# Editing a nanobody against an SseB-like protein, one side chain at a time

A methionine sits on a strand just beyond a short loop of proline, glycine and serine. It is the landmark of our site on the target, a type III secretion system SseB-like protein from Kribbella. Nearby runs a second loop, rich in proline and glutamate, with a methionine of its own.

The target sequence is: MSEYLVAPMEEPDWVVSAEELAAALRERWPLARVGLGAVEGSSMLLEALIPLQPAPRELGVALSGTGQAVTLEPADLEAAAEFAVWFAGTLLPGRGIHLIEPGSMRSVEIVAGVSADEVRAGLT

The binder, a 113-residue nanobody, starts as: EVQLVESGGGVVQPGGSLRLSCVASRIDYRLLLVAWYRQTPGNQRDWLATITSSGFTSYADSVKGRFTVSRDNAKNTVYLQMNSLRPEDTALYYCRDGMGDYWGQGTLVTVSS

Predicted structure:
Amino acid sequence: MSEYLVAPMEEPDWVVSAEELAAALRERWPLARVGLGAVEGSSMLLEALIPLQPAPRELGVALSGTGQAVTLEPADLEAAAEFAVWFAGTLLPGRGIHLIEPGSMRSVEIVAGVSADEVRAGLT
Amino acid sequence: EVQLVESGGGVVQPGGSLRLSCVASRIDYRLLLVAWYRQTPGNQRDWLATITSSGFTSYADSVKGRFTVSRDNAKNTVYLQMNSLRPEDTALYYCRDGMGDYWGQGTLVTVSS
């Protein structure tokens, strides 16, 4: 289990709405537990915990206070790659965004039409 | 080309504090994704903290609560504030740019009683 970031490499001109992200998360993962703006002492606009198969795999999601980055923790690489592709395609079509492993600084750009398998391969 | 330059290292007592700085050698090279690492002799570099272009941060468990990474975009500078320093924090500290995979030469931090 690791931590991943989904973030632009250059200064963005966009902000992801926490409300739109929450609705999209619930549609895609109906069992997700999603909290908006409620995290005490945190600058996060949204936090979510998504149970995955097989149990006990899970994906933690946190939208930054600026709405311009997402932390994935806990995460495995497969879940992080699937999330990054879905997130970019659903909420940021045509925008520059990367999946980043913070410890190694390895990253892959999420380009239009990229598959989760291609993203995962770019980080191994 | 681009080189990163760390500064702010030195000798401190246990429990002391230091602030490290990381800048790019070219004024027009914007630091976007930056991480701090440290290395002791004979060991691999250990990741400490990462800061994104939007200011989002991530920390290794070993430094959570003691170290803070921050940025000042007007100065194009990334900082590592190190508090409650311990002898085991003695190391050469590096910043790394994730966009171009550039490293600095490192700044030495020595914590000795």

Positions are numbered sequentially along each chain, not by an antibody scheme. Nothing here is measured: every structure and every effect on binding comes from a prediction model. Each variant is compared with the working design, the best one up to that point.

## 1. What does S to A at position 58 do?

This edit removes a hydroxyl from the binder's CDR2. The old serine has no contacts we can trust, because the model cannot place the starting nanobody reliably.

Computed binding goes up, and the variant becomes the working design. The nanobody now settles on the target with A58 against the target's L5 and P102. Both are nonpolar, so a methyl group probably suits them better than a hydroxyl that needs a hydrogen-bond partner.

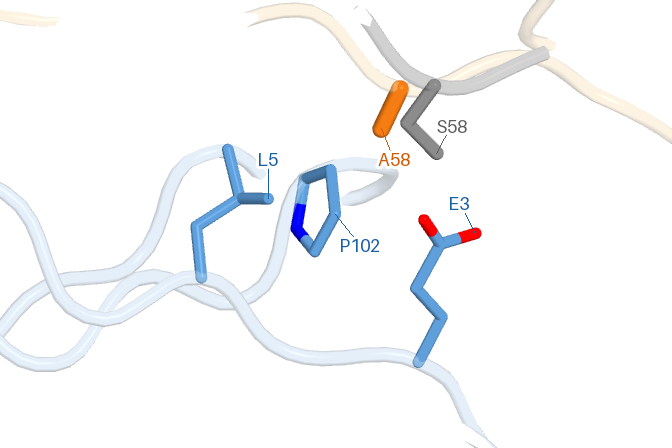
S to A at position 58 beside target E3, L5 and P102, with the old side chain gray, the new one orange and target residues blue. The close-ups each come from a single predicted structure, whose polar contacts are dashed; the text follows the consensus of the predictions, so the two can differ.

## 2. How about F to A at position 56?

Also in CDR2, F56 lays its ring against the target's P8, Q68 and A69. Alanine removes that ring.

The edit is expected to enhance affinity greatly, and it is carried forward. A56 only grazes the target's L5 and A69, but its neighbors gain: binder T52 reaches target A7, and binder A58 reaches target E3. The ring may have been keeping the rest of the loop from seating well.

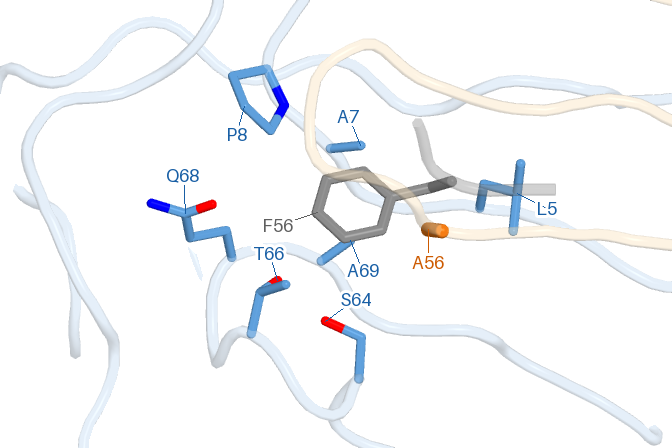
F to A at position 56, with target L5, P8, Q68 and A69 among the residues drawn.

## 3. What happens with S to D at position 54?

The binder's S54, in CDR2, rests against the target loop prolines P8 and P12. Aspartate brings more length and a negative charge.

Predicted binding is about the same, so serine stays. D54 hydrogen bonds to the target's T66 and the backbone of A69, and contacts Q68 and A69. Meanwhile binder S53 loses its hydrogen bond to the backbone of target M9. The gains and losses seem to cancel.

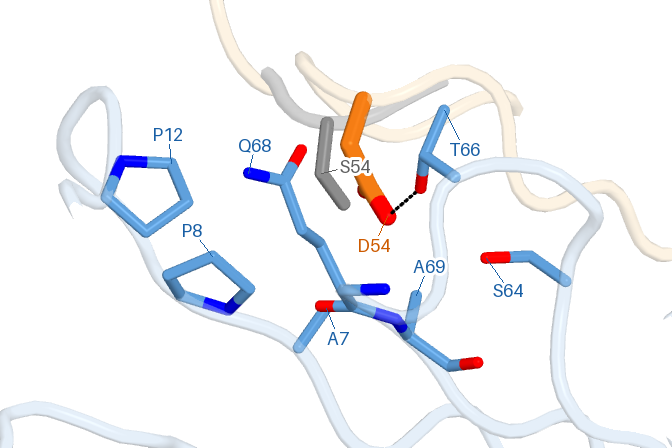
S to D at position 54 near target P8, P12, T66, Q68 and A69.

## 4. And S to N at position 54?

The same serine, beside target P8 and P12, now becomes asparagine, a neutral counterpart of aspartate.

Computed binding goes down sharply, and the model can no longer place the nanobody with confidence. Size alone is an unlikely cause, since aspartate is tolerated. The contacts do not explain the difference.

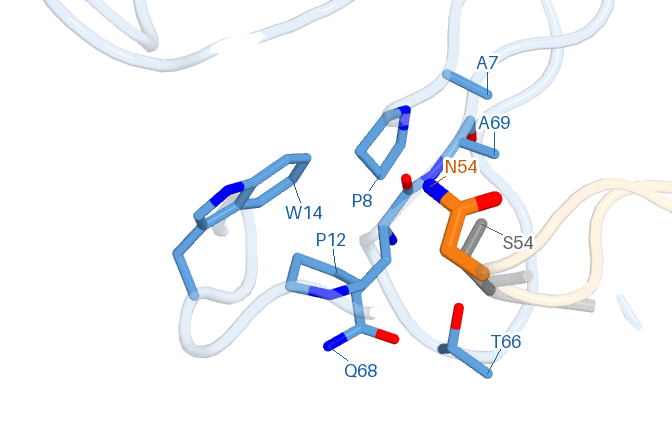
S to N at position 54, laid onto the earlier design's pose near target P8, P12 and Q68.

## 5. What comes of A to W at position 35?

A35, in the binder's CDR1, touches the landmark methionine, target M105. Tryptophan is the largest possible replacement.

This is expected to hurt badly, and no dependable binding arrangement emerges. If a methyl group already reaches M105, a double ring probably takes up the space that the methionine needs.

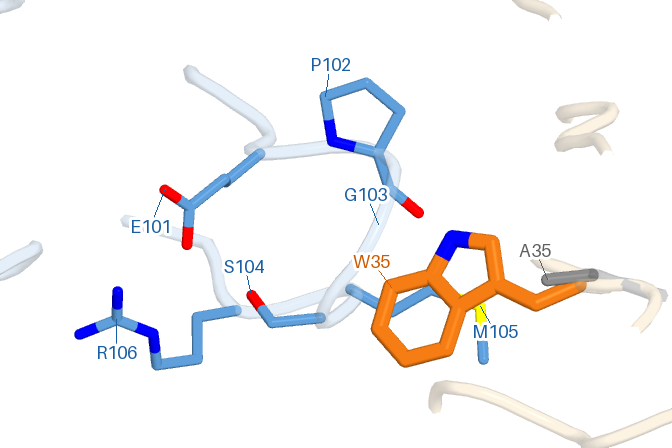
A to W at position 35, laid onto the earlier design's pose by target P102, G103 and M105.

## 6. What does A to L at position 56 change?

The binder's A56 makes only glancing contact with target L5 and A69. Leucine extends its nonpolar reach.

Expected affinity hardly moves, and the working design keeps alanine. L56 sits more fully against L5 and A69, while binder A58 loses touch with target E3. Since leucine is accepted, the earlier trouble with phenylalanine may lie in its broad, rigid ring.

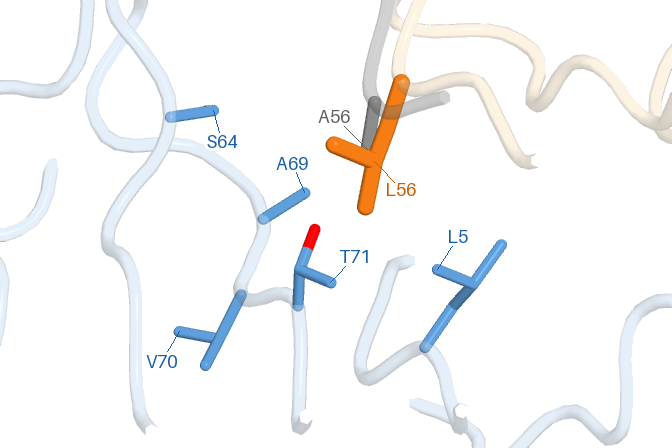
A to L at position 56 next to target L5 and A69.

## 7. How does G to Y at position 98 fare?

G98, in the binder's CDR3, just brushes target M105. The edit puts an aromatic side chain where there was none.

The prediction is a steep drop in affinity, with the nanobody's position left uncertain. Tyrosine may crowd the target, or CDR3 may need glycine's backbone flexibility.

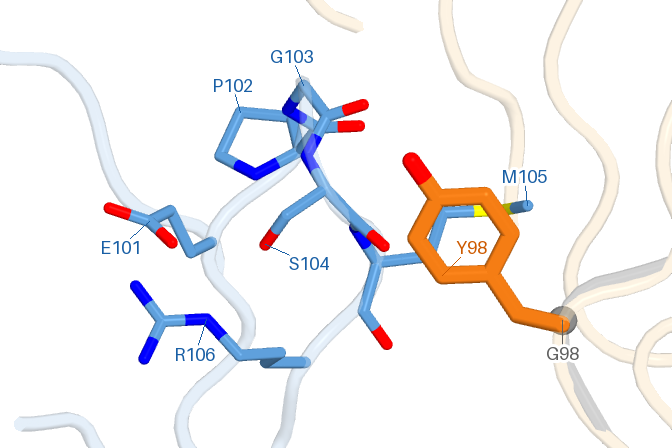
G to Y at position 98, laid onto the earlier design's pose near target S104, M105 and R106.

## 8. What about A to R at position 58?

The binder's A58 nestles among target E3, L5 and P102. Arginine is long and positively charged.

Computed binding goes down a long way, and the model finds no convincing fit. Arginine could in principle pair with E3, but the spot between L5 and P102 seems to call for something small and nonpolar. That also fits alanine's advantage over serine.

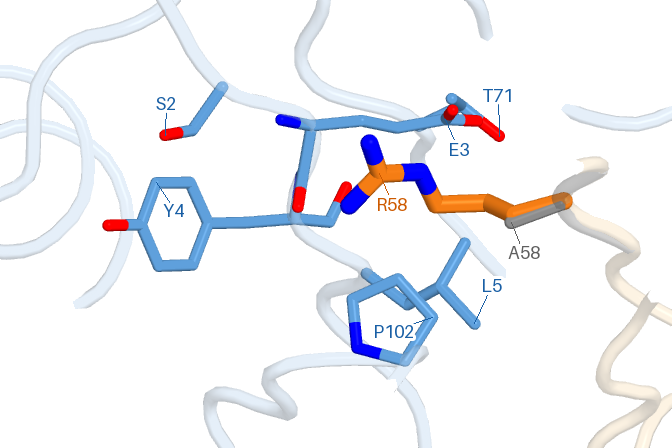
A to R at position 58, laid onto the earlier design's pose among target E3, L5 and P102.

## 9. What follows from T to V at position 52?

T52, in the binder's CDR2, contacts target A7. Valine keeps the branched shape but swaps the hydroxyl for a methyl.

The swap is expected to help, and it joins the working design. V52 leans on target M9, and binder S54 gains a hydrogen bond to the backbone of target P8, though binder A58 loses its contact with E3. A compact, fully nonpolar side chain likely matches the greasy surface around A7 and M9 better.

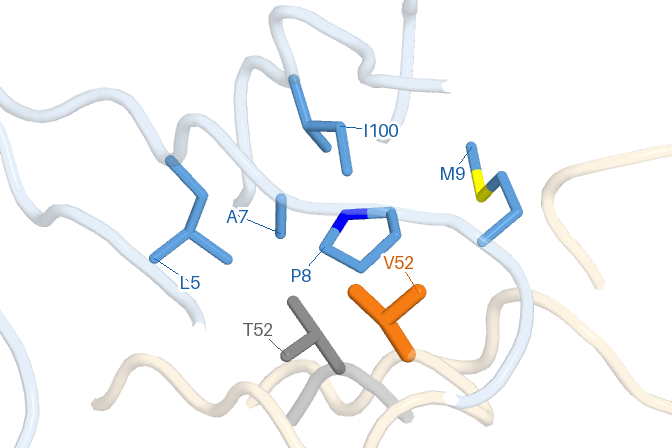
T to V at position 52 beside target A7, P8, M9 and I100.

## 10. What is the effect of R to S at position 96?

The binder's R96, in CDR3, lies along target M105 and hydrogen bonds to the backbone of target S104. Serine is much shorter and uncharged.

Computed binding stays roughly level, and arginine is retained. S96 hardly reaches M105, binder T50 loses contact with it, and binder S53 loses its bond to the M9 backbone. The contacts do not show why these losses cost so little, but arginine's hydrogen bond appears dispensable.

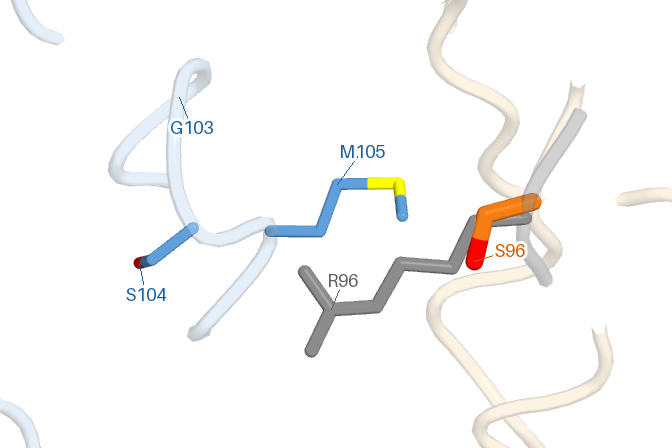
R to S at position 96 by target G103, S104 and M105.

## 11. Where does L to I at position 32 lead?

L32, in the binder's CDR1, skims target M9 and E10. Isoleucine is the same size but branches closer to the backbone.

No clear change in affinity is predicted, so leucine stays. I32 presses against M9, and CDR2 shifts its contacts. Binder V52 trades M9 for A7, and S53 and S54 give up their bonds to the backbone of M9 and P8. S54 instead touches target Q68 and forms a backbone hydrogen bond with T66. The two arrangements look comparable.

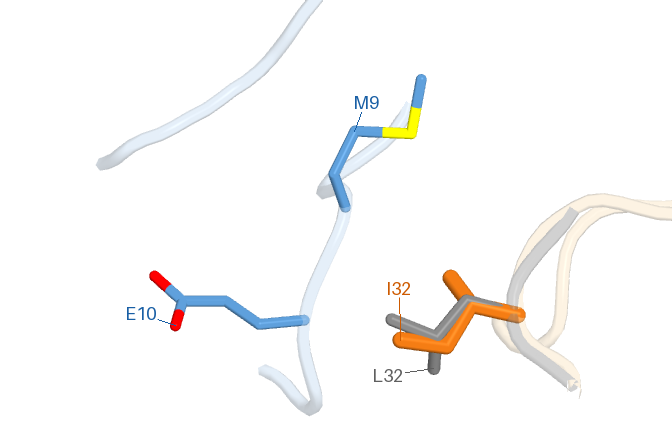
L to I at position 32 near target M9 and E10, with the old binder laid onto the new pose.

## 12. How does G to K at position 98 play out?

We return to the CDR3 glycine at the edge of target M105. Lysine is long, flexible and positive.

The edit is expected to reduce affinity, though less than tyrosine does. K98 makes fuller contact with M105, yet that is not enough. Both replacements fit the idea that this position is short of room or depends on glycine's flexibility.

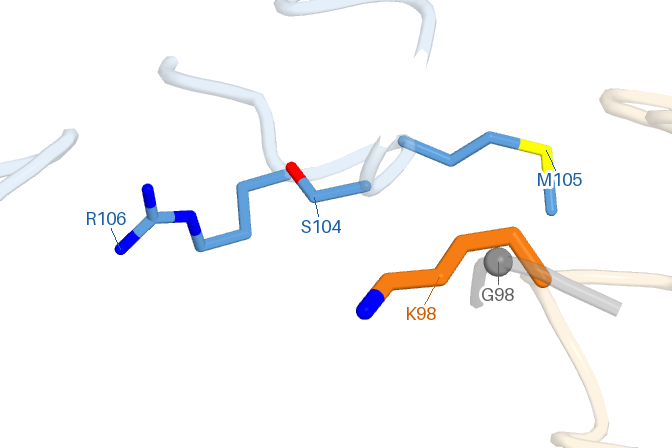
G to K at position 98 beside target S104, M105 and R106.

## 13. What does V to F at position 52 bring?

The binder's V52 sits against target M9. Phenylalanine keeps the position nonpolar and adds considerable bulk.

Computed binding goes down heavily, and the model loses any trustworthy placement. The space beside M9 is probably too tight for a ring.

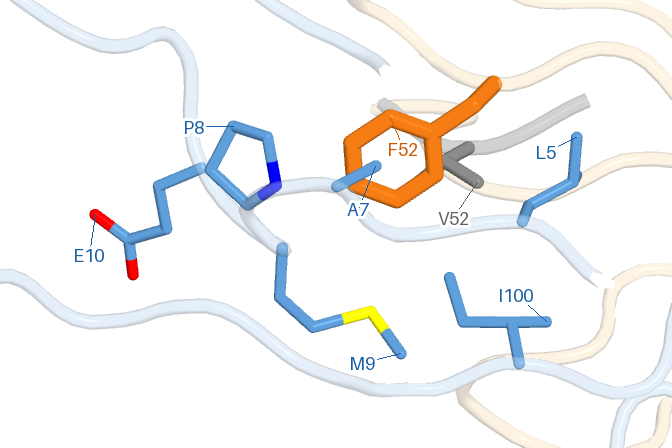
V to F at position 52 among target L5, A7, M9 and I100.

## 14. What happens with T to H at position 50?

T50, in the binder's CDR2, touches target P102 and M105 and hydrogen bonds to the P102 backbone. Histidine is also polar, but larger and flat.

A large loss of affinity is expected, with no reliable model of the complex. Threonine supplies a hydroxyl and a methyl in very little space, and histidine likely cannot do both jobs there.

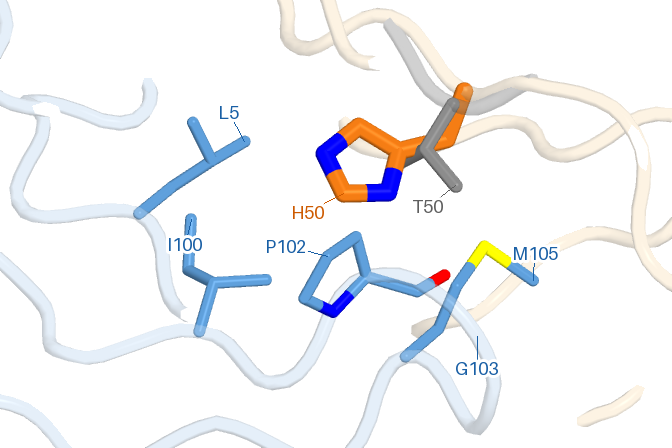
T to H at position 50, laid onto the earlier design's pose near target I100, P102 and M105.

## 15. And R to H at position 96?

Here a ring replaces the binder arginine that contacts target M105 and bonds to the S104 backbone.

This one is expected to hurt. H96 still meets M105, but the S104 bond goes, as does binder S53's bond to the M9 backbone. Serine loses those bonds too at little cost, so the likelier problem is how the rigid ring fits.

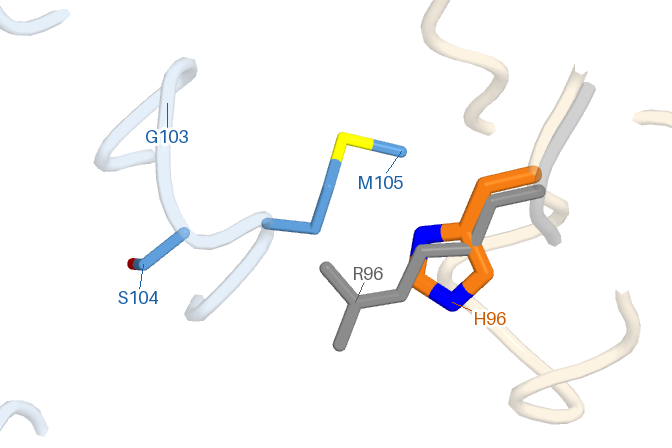
R to H at position 96 next to target G103, S104 and M105.

## 16. How does V to N at position 52 turn out?

The binder valine that leans on target M9 becomes asparagine, similar in size but polar.

Computed binding goes down markedly. The nanobody adopts a different pose, with N52 only faintly touching target M44 and E47. An amide is probably a poor match for the nonpolar patch at M9, in line with valine's edge over threonine.

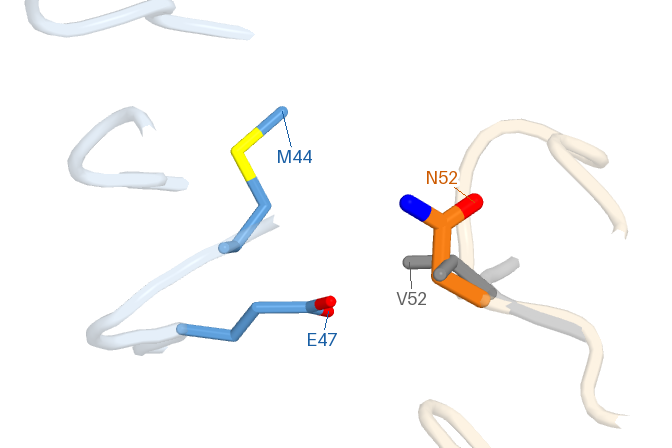
V to N at position 52 near target M44 and E47, with the old binder laid onto the new pose.

## What this target wants

The best design overall comes from variant 9 and carries S to A at position 58, F to A at position 56 and T to V at position 52. Its computed binding is far above that of the start, and its interface is modelled with confidence.

Its sequence is: EVQLVESGGGVVQPGGSLRLSCVASRIDYRLLLVAWYRQTPGNQRDWLATIVSSGATAYADSVKGRFTVSRDNAKNTVYLQMNSLRPEDTALYYCRDGMGDYWGQGTLVTVSS

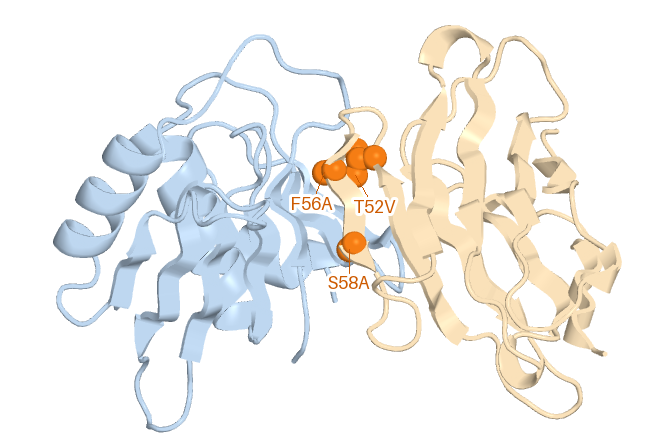
The final complex, with the target pale blue, the binder pale orange and the side chains that differ from the start as orange spheres.

In the model, target M105 is surrounded by binder L33, A35, T50 and R96, with L33 also reaching M9 and I100. The adjoining target loop offers backbone hydrogen bonds: P102 to binder W47 and T50, G103 to Y37, and S104 to R96. Binder S53 and S54 hold the backbone of M9 and P8. Binder D61 lies near the like-charged target E73, a possible repulsion that no variant tests.

The predictions favor compact, nonpolar side chains in CDR2: valine at 52 against M9, alanine at 58 against L5 and P102, and alanine or leucine at 56. Around M105, they favor keeping alanine at 35, threonine at 50 and glycine at 98. There is some latitude for isoleucine at 32, aspartate at 54 and serine at 96, with no predicted gain.

They argue against the rings tried at 35, 50, 52, 56, 96 and 98, long positive side chains at 58 and 98, and asparagine at 52 or 54. On this surface, the model favors small side chains that let the binder sit close.